# Mutating a minibinder against an N-acetyltransferase domain

The surface covered by the binder was a stretch of β-sheet and its bordering loops on an N-acetyltransferase domain-containing protein. It offered a proline-rich turn, a small hydrophobic patch and several charged side chains. The binder had 65 residues, arranged as three helices and an acidic tail.

Target sequence: MIEIAKIGDDFDRWQDLLALIMTSFAYMDGVIDPPSSAYRLTLENLAEKARAEIAFVALDSDELLGCLFCRPEPPASLYVGKLCVSPKAQGKGIGKLLLLQAEALARELALPALRLETRIELLSNHTKFAAWGFVKTAENAHAGYDRTTSIEMTKFLG

Starting binder: MREEKLKELFEKLKEVFIKLKEGKITAEEMGAKQEKLAKEYGVDKEEFFEIWAKVRKEIGDDDPD

Here is the predicted structure of the unmutated complex.
Amino acid sequence: MIEIAKIGDDFDRWQDLLALIMTSFAYMDGVIDPPSSAYRLTLENLAEKARAEIAFVALDSDELLGCLFCRPEPPASLYVGKLCVSPKAQGKGIGKLLLLQAEALARELALPALRLETRIELLSNHTKFAAWGFVKTAENAHAGYDRTTSIEMTKFLG
Amino acid sequence: MREEKLKELFEKLKEVFIKLKEGKITAEEMGAKQEKLAKEYGVDKEEFFEIWAKVRKEIGDDDPD
Repeated sequence: MIEIAKIGDDFDRWQDLLALIMTSFAYMDGVIDPPSSAYRLTLENLAEKARAEIAFVALDSDELLGCLFCRPEPPASLYVGKLCVSPKAQGKGIGKLLLLQAEALARELALPALRLETRIELLSNHTKFAAWGFVKTAENAHAGYDRTTSIEMTKFLG
Repeated sequence: MREEKLKELFEKLKEVFIKLKEGKITAEEMGAKQEKLAKEYGVDKEEFFEIWAKVRKEIGDDDPD
């Protein structure tokens, strides 16, 4: 049974979480440009990020299968980042479960939208997020690029 | 004039986002500043969402995942 849990003060599985993020994002190697910011994560700054933001993990018993990090941007939106699902757990709806948890958090905080960013190259992700109710709301570029490198997708909560 | 007020808000939100990206403030501190600025400038959630999107577009996000 897949359970979604908020990372709290008793969480200590930072090595497992970092490995999950790196493994989940590995498919982007050689596809996206610039490379993922996940390669700048260390155990220390990952723990700092989880403390400074609101993080959720997906668990099957003790197996860590997914995560996401939420950053409130009041008054307008909840930013969702580092949405990860283990490659071995694809097709089980874990990404949707994590996003439903983020949606519940946004409603609790009276934030009327979820906001995420995804790389322009990852077309299957654009389609997947659209199926989950997100719409494209912006195009952005990393510093030093004269082309779009990512899009912003937003789910407006009714 | 409202347009000039919104340009002023835009510049202040840019400063806040740059500080976050430089590690000078936390995400919680940025959220508090965003909410305070929205109240000070009298912008509603929809207006704020649009202004904030323009800030992100101008600065470029080095960490979209």

Nothing here was measured: the structures and effects on binding are a prediction model's presumably reasonable guesses.

Initially, the binder's first two helices met target R71, and the second continued along target E73, P74 and P75. The third helix crossed the sheet, and the tail reached target S37, R40 and K82. In each round, a script mutated the template, meaning the best design so far.

## Round 1: M to Y at position 30, R to Q at position 56

This pair ranked far worse than the starting design. In the second helix, binder M30 had rested against target R71. In the third, binder R56 had formed a salt bridge with target E152, despite lying near the positive target R115. The variant had no reliable pose. Neutral glutamine cannot form that bridge, but either mutation could have been responsible.

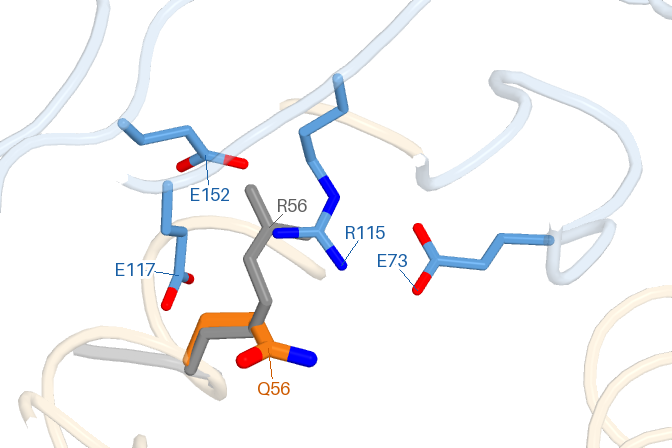
R to Q at position 56, overlaid on the template's pose near target R115 and E152, with the old side chain gray, the new one orange and target residues blue. Here and below, any dashes link polar atoms that lie close in one sampled model; the text goes by what most predictions agree on, which may be fewer bonds.

## Round 2: F to Y at position 48, D to Y at position 65

These mutations were predicted to impair binding severely. Binder F48, in the third helix, had lain against target P75. Binder D65, at the tail's tip, had made a salt bridge with target K82 and a hydrogen bond with target S36. One tyrosine added a hydroxyl at a nonpolar contact and the other removed a negative side chain. The model could not place the variant with confidence.

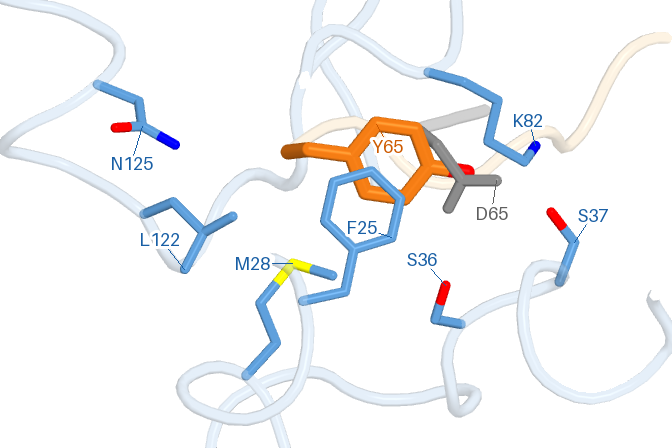
D to Y at position 65, overlaid on the template's pose near target F25, S36 and K82.

## Round 3: G to A at position 31, F to I at position 48

Predicted affinity decreased sharply. Binder G31, in the second helix, had only grazed target P72 and P74, while binder F48 had covered target P75. Alanine generally suits helices, whereas branched isoleucine lacks the flat face that aromatic rings present to proline. That cast suspicion on position 48, although no dependable pose emerged and neither mutation was isolated.

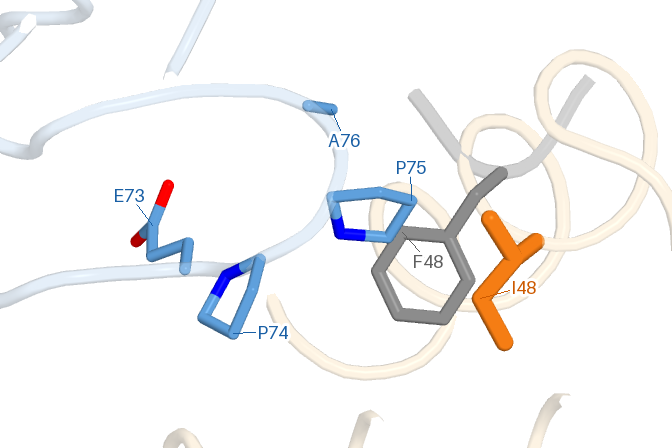
F to I at position 48, beside target P74, P75 and A76.

## Round 4: R to F at position 56

On its own, this mutation ranked far worse. Phenylalanine removed the repulsion from target R115, but also the charge that paired with target E152, and the binder's placement became uncertain. The salt bridge probably outweighed the repulsion, and a nonpolar ring may have been unwelcome among these charges.

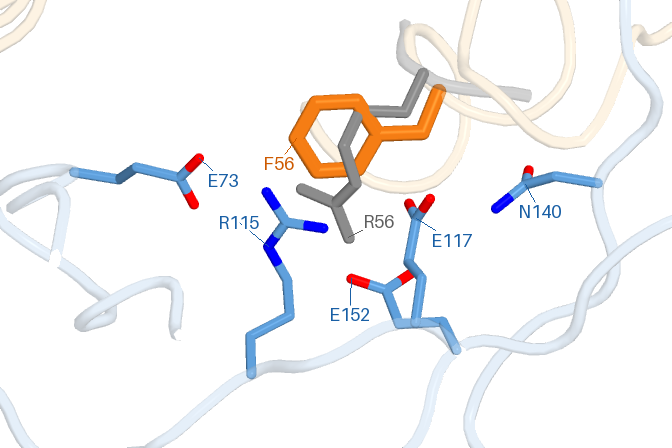
R to F at position 56, overlaid on the template's pose near target R115, E117 and E152.

## Round 5: Q to K at position 34, F to L at position 48

A large decrease in predicted affinity followed. Binder Q34, in the second helix, had leaned on target E73. Lysine could in principle pair with that glutamate, but there was no credible pose to show it. Leucine kept position 48 hydrophobic while removing the ring beside target P75, which may have mattered, though the two effects could not be separated.

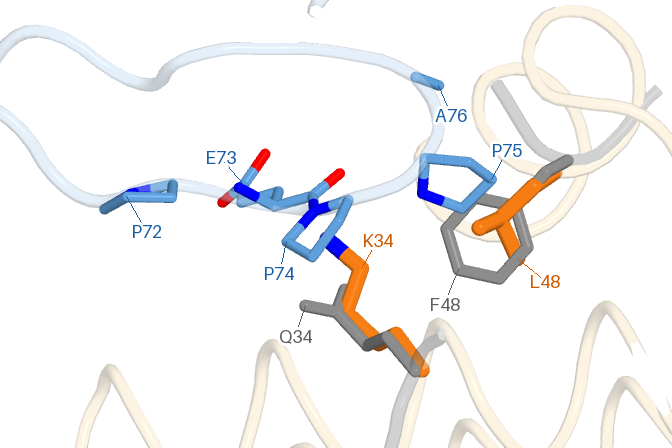
F to L at position 48 and Q to K at position 34, overlaid on the template's pose near target E73 and P75.

## Round 6: F to W at position 49

The mutation was predicted to impair binding greatly. From the third helix, binder F49 had nestled against target A76, T154 and F156, the sheet's hydrophobic patch. With tryptophan, the model found no convincing arrangement. The larger double ring may not have fitted a space that suited phenylalanine.

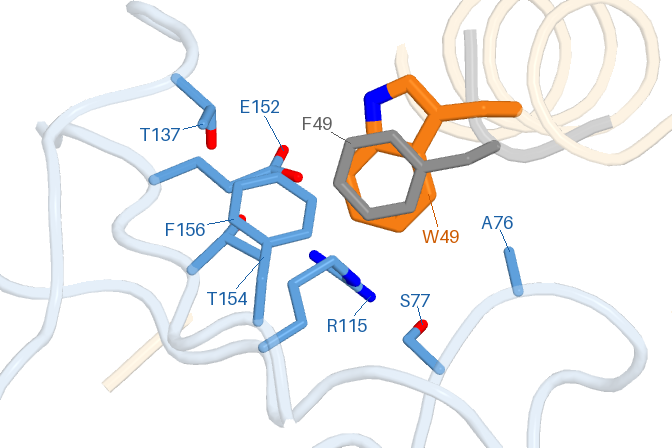
F to W at position 49, near target A76, T154 and F156.

## Round 7: F to H at position 49, R to K at position 56

This variant ranked worse, and its pose was unreliable. Histidine offered a smaller, more polar ring to the hydrophobic patch around target F156. Lysine preserved the positive charge but lacked the reach and forked end with which arginine could engage target E152. Either difference might explain the result, and the starting design remained the template.

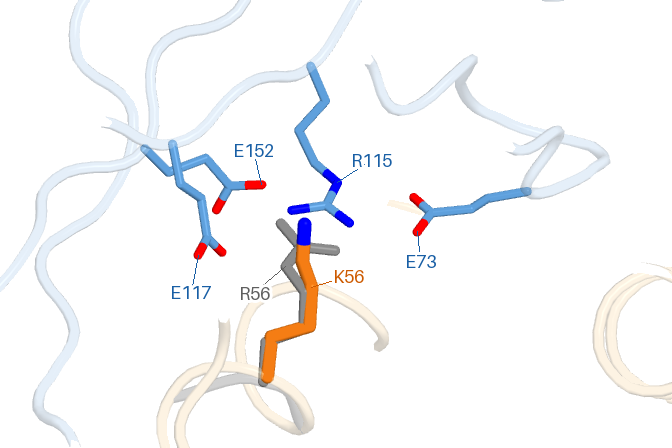
R to K at position 56, overlaid on the template's pose near target R115 and E152.

## Round 8: M to W at position 30

Predicted affinity increased, and the variant became the template. Where methionine had touched target R71, tryptophan lay against target E73. Binder Q34 left E73 and hydrogen-bonded to the backbone of target P74, while binder A27 and D65 lost contacts with target R71 and F25, respectively. The broad ring perhaps covered this strand better. Aromatic bulk was evidently acceptable here, which made glutamine 56 the likelier problem in round 1, without clearing tyrosine.

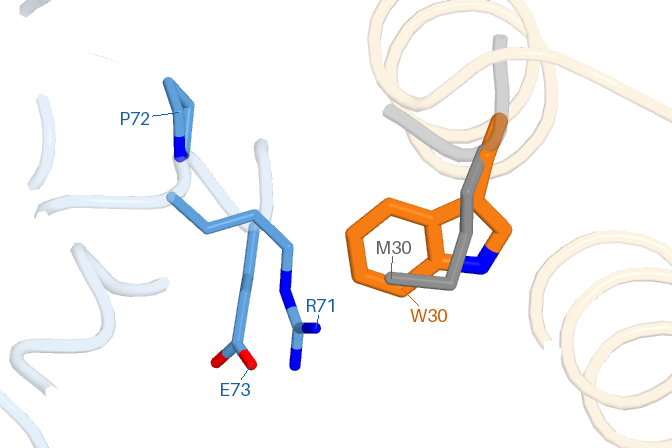
M to W at position 30, beside target R71, P72 and E73.

## Round 9: F to Y at position 48, D to L at position 65

The pair ranked far below the new template and could not be positioned reliably. Binder D65 had by now only brushed target Y79, G81 and K82, so leucine had no steady salt bridge to break. Binder F48 had still rested on target P75, making the added hydroxyl a plausible but unproven cause.

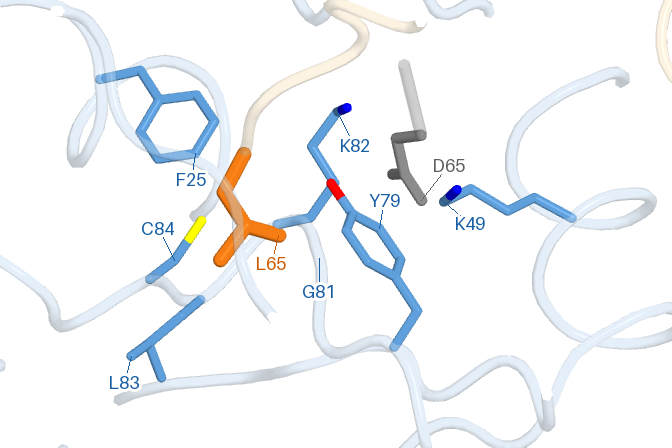
D to L at position 65, overlaid on the template's pose near target Y79, G81 and K82.

## Round 10: E to A at position 35

Predicted affinity fell steeply. Binder E35, in the second helix, had made only glancing contact with target P74 and P75, yet the alanine variant had no trustworthy pose. Such slight contacts did not explain so large an effect.

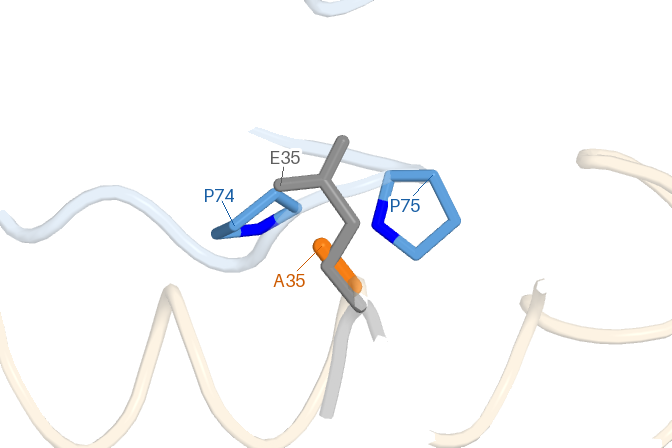
E to A at position 35, beside target P74 and P75.

## Round 11: G to M at position 60, D to N at position 65

Together these were predicted to impair binding badly, and the pose became uncertain. Binder G60, where the tail begins, had skimmed target A141, and binder D65 had been only loosely near target K82. Methionine might have restricted the backbone's freedom to turn, while asparagine removed a charge. The contacts did not establish a cause.

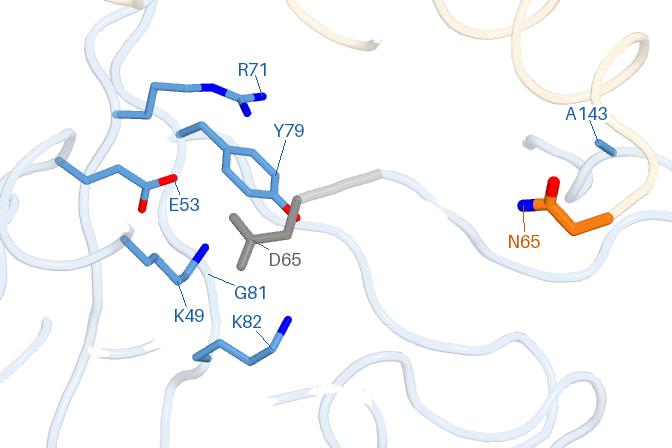
D to N at position 65, overlaid on the template's pose near target Y79, G81 and K82.

## Round 12: L to F at position 20

This mutation ranked better and was carried forward. In the template, binder L20 of the first helix no longer had a steady contact with the target. Phenylalanine reached target R71. An aromatic face can interact favorably with arginine's flat, positive end, which may account for the gain.

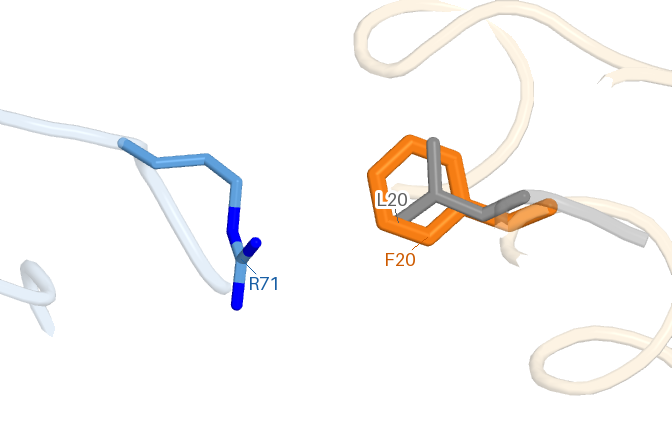
L to F at position 20, beside target R71.

## Round 13: F to D at position 20, W to R at position 52

The variant ranked far worse. Aspartate replaced the ring just gained against target R71, and arginine replaced binder W52, a third-helix residue then in only marginal contact with target E73. Both new charges looked complementary to the target, but no reliable pose resulted. The loss of hydrophobic bulk may have cost more than charge pairing could return.

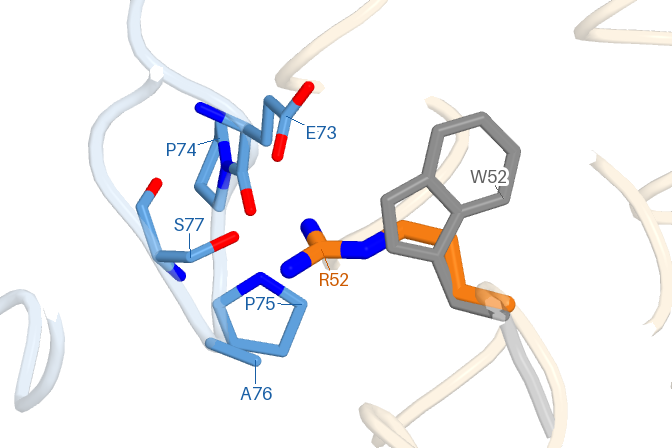
W to R at position 52, overlaid on the template's pose near target E73, P74 and P75.

## Round 14: F to Y at position 48

Tested alone, tyrosine greatly decreased predicted affinity. The template's contact between binder F48 and target P75 gave way to an uncertain pose. The only chemical difference was a hydroxyl, which perhaps lacked room or a hydrogen-bond partner. It may also have been enough to cause the losses in rounds 2 and 9, leaving position 65 unresolved.

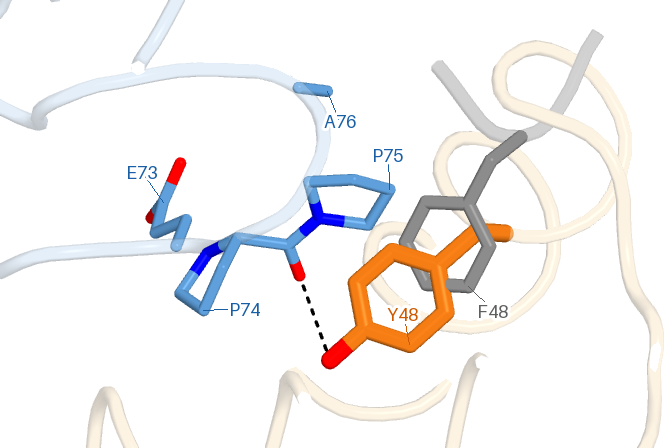
F to Y at position 48, beside target P74, P75 and A76.

## Round 15: G to A at position 31, D to Y at position 62

These mutations were predicted to improve binding, and both entered the template. Alanine turned a faint contact with target P74 into a firm one, as a methyl group filling a small gap might. In the tail, binder D62 had grazed target R40 and H142, and tyrosine grazed only H142. Binder D63 gained a backbone hydrogen bond to target Y79. Credit could not be divided, but the result pointed further toward isoleucine as the problem in round 3.

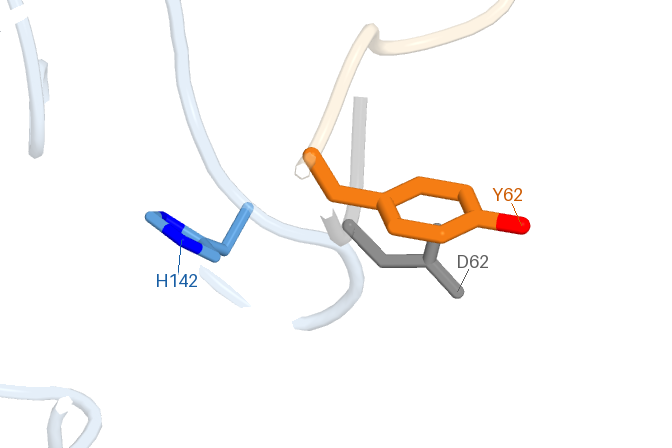
D to Y at position 62, near target H142.

## Round 16: K to A at position 45

Shortening this side chain decreased predicted affinity. From the third helix, binder K45 had stretched along target P75 and P112 and hydrogen-bonded to the backbone of target A110. Alanine lost that bond and scarcely reached the prolines. Binder A27 regained target R71, but binder W52 lost its hydrogen bond to target E73, and binder D65 its backbone bond to target K82. Both lysine's length and its amino group probably helped.

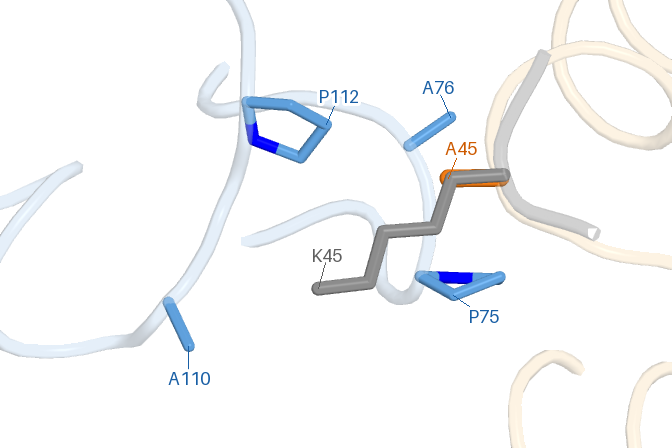
K to A at position 45, near target P75, A110 and P112.

## Round 17: W to M at position 52, A to K at position 53

The pair ranked better and was kept. Methionine gave up tryptophan's hydrogen bond to target E73 and made no steady contact. Next to it, lysine reached the backbone of target T137 with a hydrogen bond, where alanine had had no lasting partner.

Elsewhere, binder Q34 returned from the backbone of target P74 to target E73, which binder W30 left. Binder A27 met target R71, binder R56 lay more closely against target E152, and binder D63 lost its bond to target Y79. The lysine's new bond was a plausible benefit, but neither mutation was tested alone.

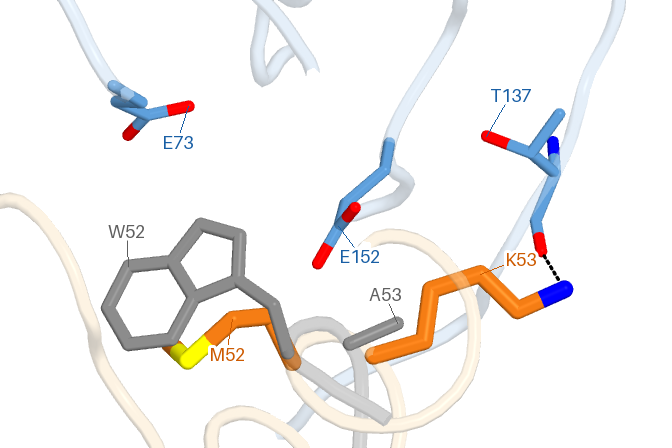
W to M at position 52 and A to K at position 53, near target E73, T137 and E152.

## Round 18: T to N at position 26

Asparagine was predicted to improve binding and was retained. Binder T26, in the loop before the second helix, had made no steady target contact, whereas asparagine rested against target A52. Binder A27 gained contacts with target A52 and E53, and binder A31 with target P72. Asparagine often caps the start of a helix, and it may have seated this one closer to the target.

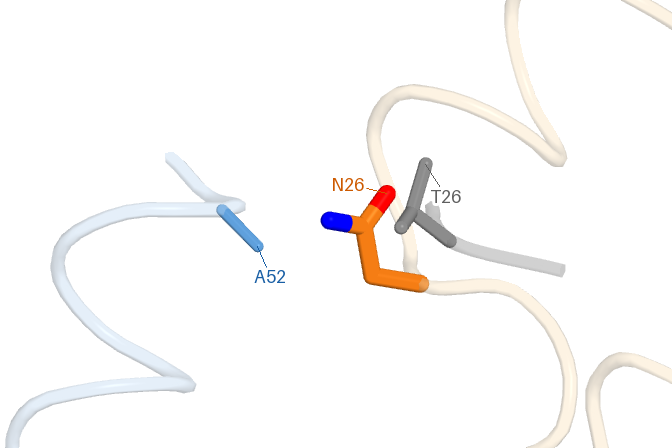
T to N at position 26, beside target A52.

## The final design and the target's preferences

The design from round 18 was the best overall. It ranked far better than the start and had a confidently predicted interface.

Final binder: MREEKLKELFEKLKEVFIKFKEGKINAEEWAAKQEKLAKEYGVDKEEFFEIMKKVRKEIGDYDPD

It carried F20, N26, W30, A31, M52, K53 and Y62. Of these, W30, M52 and Y62 had no steady target contact in the final model, so their final roles were unclear.

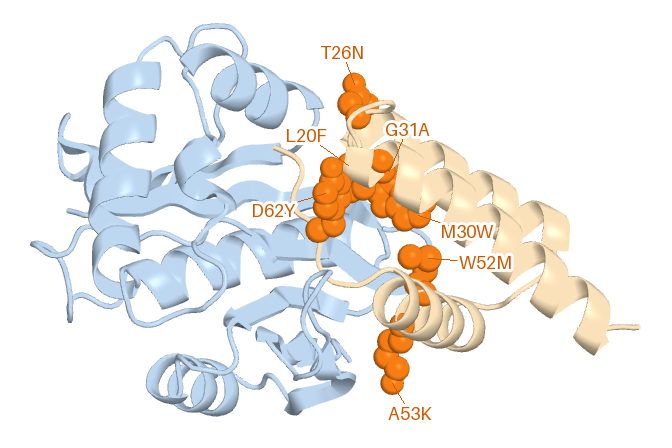
The final complex, with the target pale blue, the binder pale orange and the side chains that differ from the start as orange spheres.

The predictions favored a third helix with phenylalanine at position 48 against target P75, and another at position 49 against target A76, T154 and F156. Around these, they favored long, positive side chains: binder K45 reaching the backbone of target A110, binder R56 pairing with target E152 and, less certainly, binder K53 reaching the backbone of target T137.

Toward the target's R71 strand and proline turn, the preferred binder had an aromatic ring at position 20, asparagine at 26, tryptophan at 30, glutamate at 35 and probably alanine at 31. The tail's contacts shifted repeatedly and supported no firm rule.

The predictions argued against enlarging either third-helix phenylalanine, even by a hydroxyl at position 48. They also disfavored trimming binder K45 or E35 to alanine, or exchanging binder R56 for a nonpolar ring.